The binder covered an exposed strand and its neighbouring loop and helix on the bacterial tRNA threonylcarbamoyladenosine biosynthesis protein TsaE. All structures and binding effects were computed from modelled interfaces, not measured.

Target sequence: MPSFISQSSRETTKLGESLAHDFVGGEVLALIGDLGAGKTCLSQGIAKGLGIKKIISSPTFVVMKVYNLKDKPGIKKFCHIDAYRLNSAEDLVAIGALDYLNRADTVTVVEWAEKIKDIWPKDTILIDIKHQTENSRKINIKKGKIKKG

Starting 70-residue minibinder: SEAEAIRREARRQAEAIRAEVQEIVDREAPPDLEMEIEVPLRVGNVSLVNRIRLTPGRLRSTVSLRRNPQ

Co-folded model of the target and the binder:
Amino acid sequence: MPSFISQSSRETTKLGESLAHDFVGGEVLALIGDLGAGKTCLSQGIAKGLGIKKIISSPTFVVMKVYNLKDKPGIKKFCHIDAYRLNSAEDLVAIGALDYLNRADTVTVVEWAEKIKDIWPKDTILIDIKHQTENSRKINIKKGKIKKG
Amino acid sequence: SEAEAIRREARRQAEAIRAEVQEIVDREAPPDLEMEIEVPLRVGNVSLVNRIRLTPGRLRSTVSLRRNPQ
């Protein structure tokens, strides 16, 4: 189980980019951590590694954004889900999120995945981001079921 | 009527979201951005989805009824 120390938002973004270089499609990544821990920086890094120049700002109440990829063989879509405001898996089903989970042509990143139980694939990659200092984070990566922190 | 009120409120919410997305796209989006955004809407007891599709130079917003899962 890899563990990383990041000293800045730039390093967290670079880690995300490096992770994405190894993706083949079908990955689901659950980003877990407190507000301000760096989930968005990591998500932007993953998107950059997939060829997306920027994850754009989210309008009010946006839950799911799906980017079409042009230049990444085998991976056609990047799906970004923010579960912060959700209460149940039914909310995700209603917007069609299940269509993207574990599709061979899609990489999915979920922020606040711990809010919703029992919907994520069992081979979901868990990325736990914890503050160490004001500017540093400990980032743990493993496969497995999501547990409440 | 109640149906007219629901349609009017759904359109109002979707247009507000569309306007916000347009502003963000104008400010931040690269010229070749292609993406879809899914926004759950609730009007009274009716559950709806606002789907916004972005292609180069174009933004489309639609609203549709979604069944609640059971």

In the starting model, binder E34, E36 and E38 paired backbone to backbone with target N68, V66 and M64, while the binder's first helix lay across the target loop around P59. Each variant was made from, and compared with, the running best, initially this starting design.

I24→R likely made the design a far looser binder. In the binder's first helix, I24 had rested against target I56, S57 and P59. The variant could not be placed reliably on the target, so its contacts were unknown, but a long, charged side chain may have been hard to accommodate against this loop.

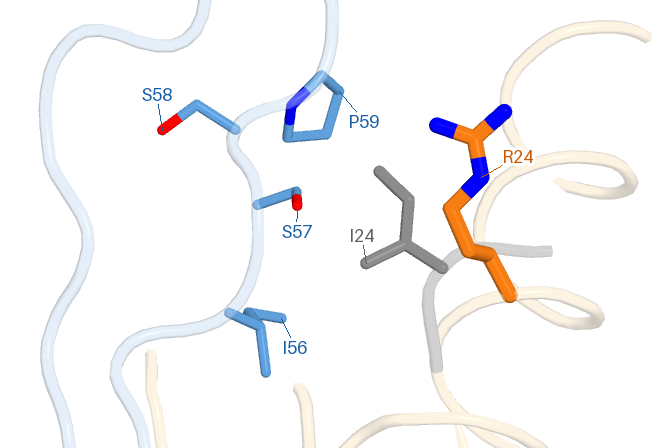
I24→R overlaid on the earlier pose, with the old side chain in gray, the new one in orange and target I56, S57, S58 and P59 in blue. Dashes in these pictures mark polar contacts in a single prediction; the discussion ignores those that don't recur across predictions.

The sequence containing I37→F was predicted to bind more tightly. From the binder's first strand, isoleucine had reached only target V62, whereas phenylalanine also met I56, S58 and K65. The larger side chain plausibly filled space between the target's loop and strand. This variant became the running best.

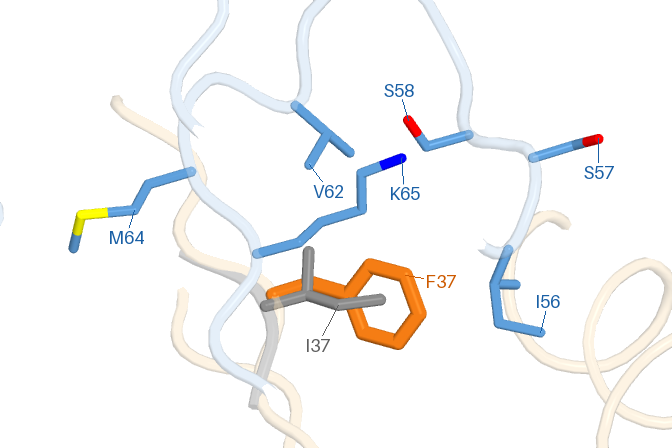
I37→F among target I56, S57, S58, V62, M64 and K65.

Scoring E36→I suggested much poorer binding. Binder E36 had shared a backbone hydrogen bond with target V66, but isoleucine only grazed that strand and target Y100. Binder E28 also lost its hydrogen bonds to target S57. Although isoleucine generally suits strands, its branched bulk may have disturbed the pairing here.

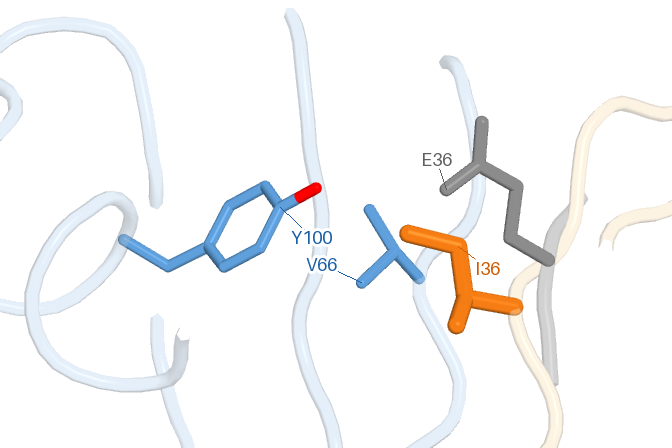
E36→I beside target V66 and Y100.

With E28→Y and F37→Y together, predicted affinity decreased sharply. Helical binder residue E28 had hydrogen-bonded to target S57, and binder F37 had spanned the target's loop and strand. No dependable pose emerged to show what either tyrosine did, and this variant alone could not separate their effects.

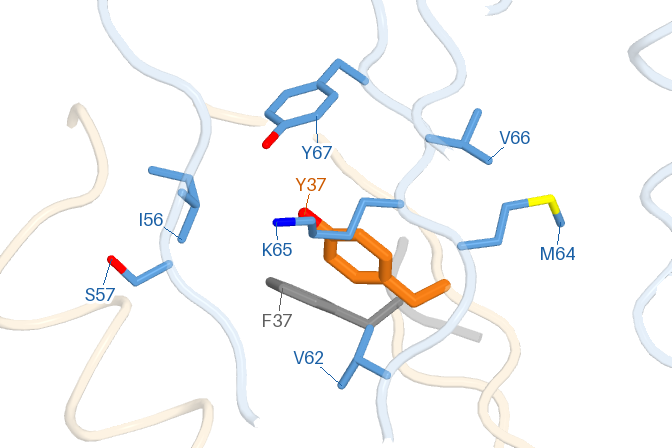
F37→Y overlaid on the earlier pose, near target I56, S57, V62 and K65.

The variant combining F37→Y and R66→G was expected to gain affinity. Binder Y37 retained the ring's packing and added a hydrogen bond to the backbone of target S57. Glycine gave up the binder loop's hydrogen bond to target E90 and salt bridge to D91, but neighbouring binder R67 now paired with the backbone of target A94, perhaps helped by the added flexibility. Neither substitution could be credited alone, and both were carried forward. The tolerance of Y37 here pointed to E28→Y as the likelier liability in the preceding variant.

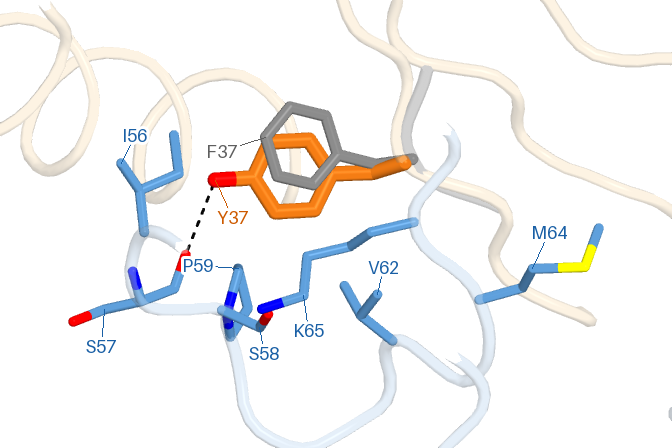
F37→Y among target I56, S57, S58, P59, V62 and K65.

E38→V likely made the binder tighter than the running best. Both residues at this strand position formed backbone hydrogen bonds with target V63 and M64 and lay against M64 and I95. The benefit may therefore have come from removing a charge from a nonpolar patch. Binder I17 also gained contact with target F61, and binder R51 bonded to the backbone of target I95. The substitution was kept.

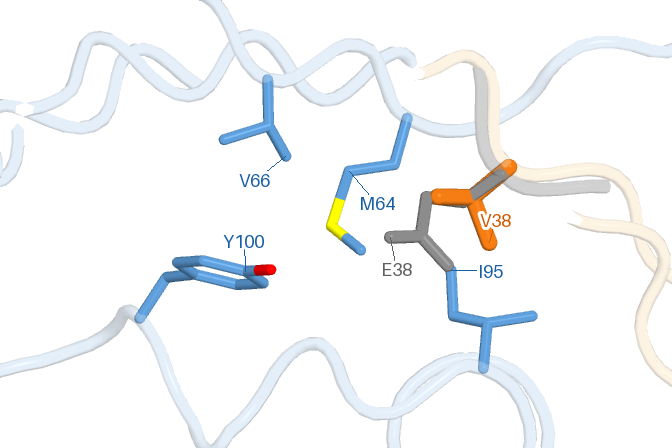
E38→V with target M64, V66, I95 and Y100.

The sequence containing P56→G was predicted to bind with about the same tightness. Neither residue in this binder loop made lasting contact with the target, consistent with a position outside the interface. Proline was retained.

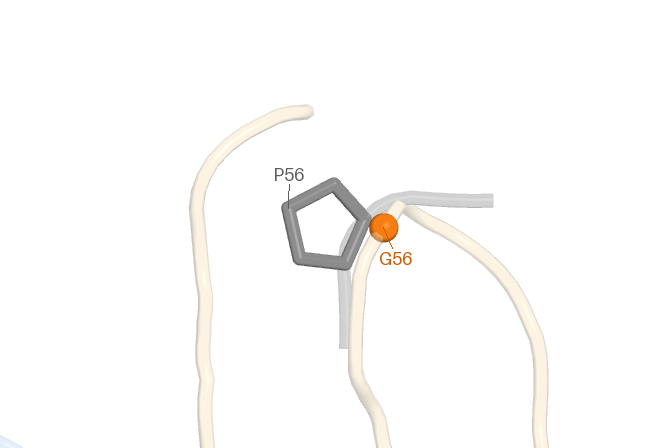
P56→G, with no target residue near enough to be drawn.

Scoring E34→D suggested essentially unchanged binding. In the loop entering the binder's first strand, the shorter aspartate preserved glutamate's packing and hydrogen bonds with target N68, so side-chain length seemed to matter little. The substitution was not adopted.

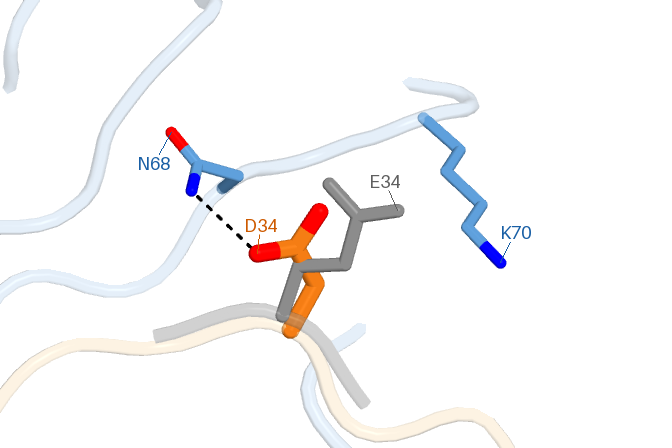
E34→D beside target N68 and K70.

With E20→N and E34→D together, computed affinity was roughly maintained. Asparagine in the binder helix leaned on target P59 as glutamate had, and binder D34 again held target N68. The contact with proline apparently needed no negative charge. The running best stayed the same.

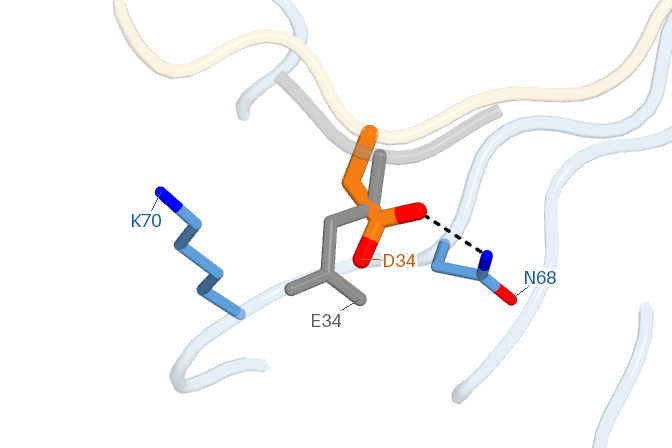
E34→D in the double variant, with target N68 and K70.

The variant carrying V38→S and S47→E was expected to keep about the affinity of the running best. Binder S38 preserved valine's backbone pairing and its contacts with target M64 and I95. On the binder's second strand, S47 had skimmed target A94, whereas E47 brought a like charge near target D91. Unless opposing effects cancelled, position 38 had probably benefited more from losing glutamate than from gaining valine specifically. Neither substitution was kept.

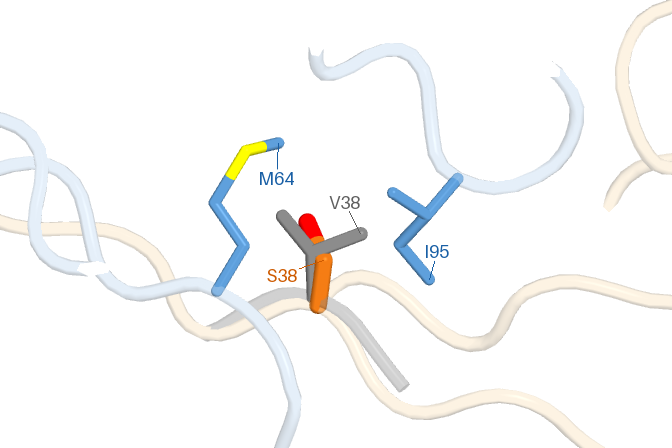
V38→S next to target M64 and I95.

E36→S with R51→E likely left the binder neither appreciably tighter nor looser. Binder S36 kept the backbone bond to target V66 that isoleucine had lost, suggesting that the pairing mattered more than glutamate's charge. On the binder's second strand, E51 lost arginine's hydrogen bond to target I95 and found no stable replacement. The pair was not carried forward.

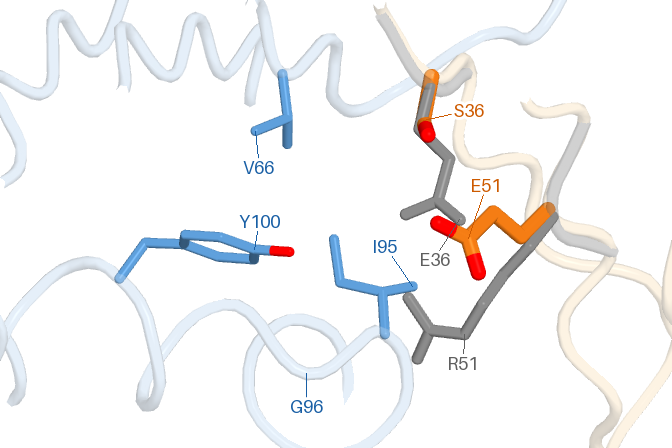
E36→S and R51→E with target V66, I95, G96 and Y100.

The sequence containing Y37→L was modelled as binding about equally tightly. Leucine still met target V62 and K65 but gave up I56, S58 and the hydrogen bond to S57. An aromatic ring thus appeared dispensable in this background, and the contacts did not explain why leucine matched tyrosine when isoleucine had trailed phenylalanine. Tyrosine stayed.

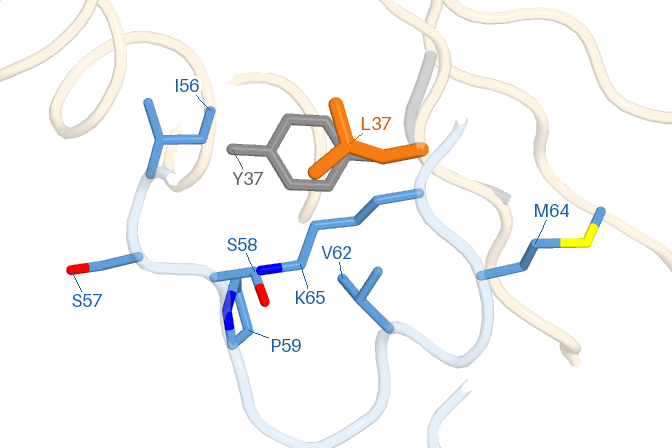
Y37→L among target I56, S57, S58, V62 and K65.

Scoring E28→R with P40→D suggested far poorer binding. Binder R28 only brushed target K54, abandoning glutamate's hydrogen bonds to S57 and its contact with I56. On the binder's first strand, D40 kept proline's contact with target V63 but not with I95. Either releasing the target loop or placing a carboxylate on a nonpolar surface could have been responsible.

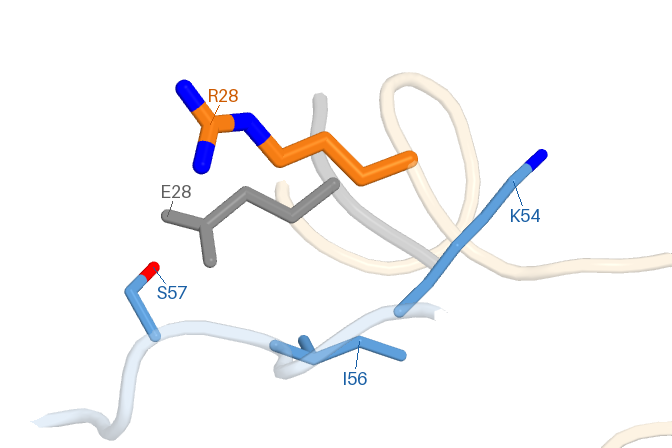
E28→R near target K54, I56 and S57.

The P40→I variant's predicted affinity decreased. Isoleucine touched target V63 and I95, as proline had, and additionally reached D91, but binder E28 and L33 both lost contact with target I56. Proline's compact ring may have seated the binder better than the bulkier side chain did.

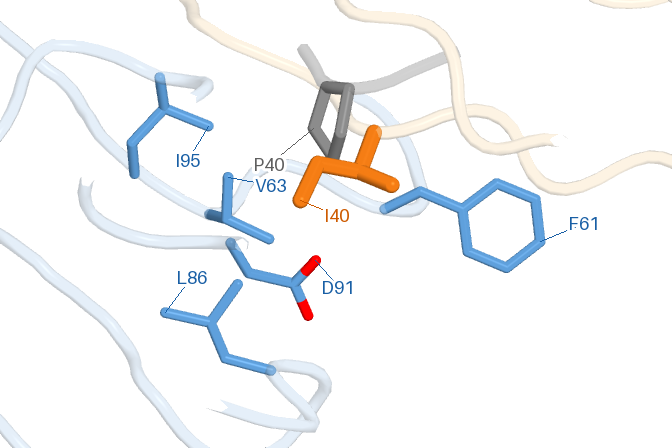
P40→I among target F61, V63, L86, D91 and I95.

The E34→V variant was expected to retain roughly the same affinity. Valine lost the side-chain hydrogen bond to target N68 while preserving the backbone pairing and packing, which suggested that the lost bond contributed little. Glutamate remained in place.

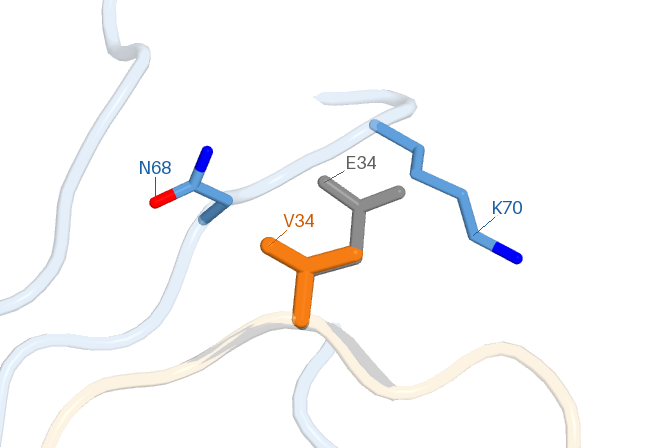
E34→V beside target N68 and K70.

I24→S likely made the binder neither noticeably tighter nor looser. Serine exchanged the helix residue's packing against target S57, S58 and P59 for a hydrogen bond to the S57 backbone. Since a small polar residue was tolerated, arginine's earlier penalty probably reflected size or charge more than lost hydrophobic contact. The substitution was not adopted.

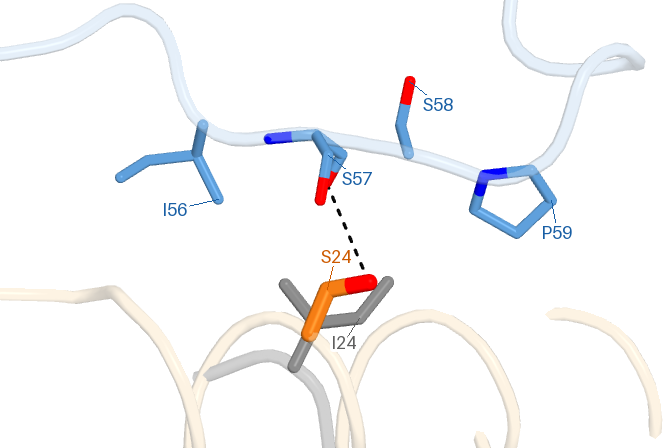
I24→S with target I56, S57, S58 and P59.

The best design overall carried I37→Y, E38→V and R66→G. It was predicted to bind far better than the starting design, with a confidently modelled interface.

Final sequence: SEAEAIRREARRQAEAIRAEVQEIVDREAPPDLEMEYVVPLRVGNVSLVNRIRLTPGRLRSTVSLGRNPQ

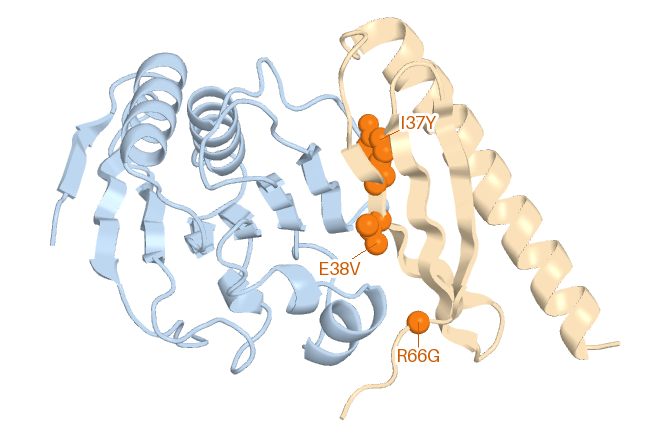
The final complex, with the target in pale blue, the binder in pale orange and side chains differing from the start as orange spheres.

Taken together, the predictions favored a binder that paired its backbone along target V63 to N68 and also held the loop from target I56 to P59. Along the paired segment, binder position 34 accepted glutamate, aspartate or valine, and position 36 accepted glutamate or serine but not isoleucine. Position 37 suited a large, mostly nonpolar residue, with phenylalanine ahead of isoleucine and leucine comparable to tyrosine. Position 38 favored a small, uncharged side chain against target M64 and I95, and position 40 fared best as proline.

On the binder helix, the predictions favored isoleucine or serine at position 24 and a glutamate at 28 bonded to target S57, although E28 was only ever replaced alongside another substitution. Glycine at binder position 66, with binder R67 engaging target A94 and D99, likewise had support only as part of a pair. The features to avoid were arginine at binder position 24, a charge on the nonpolar patch beneath 38, isoleucine at 36 or 40 and, less certainly, bulky replacements at 28.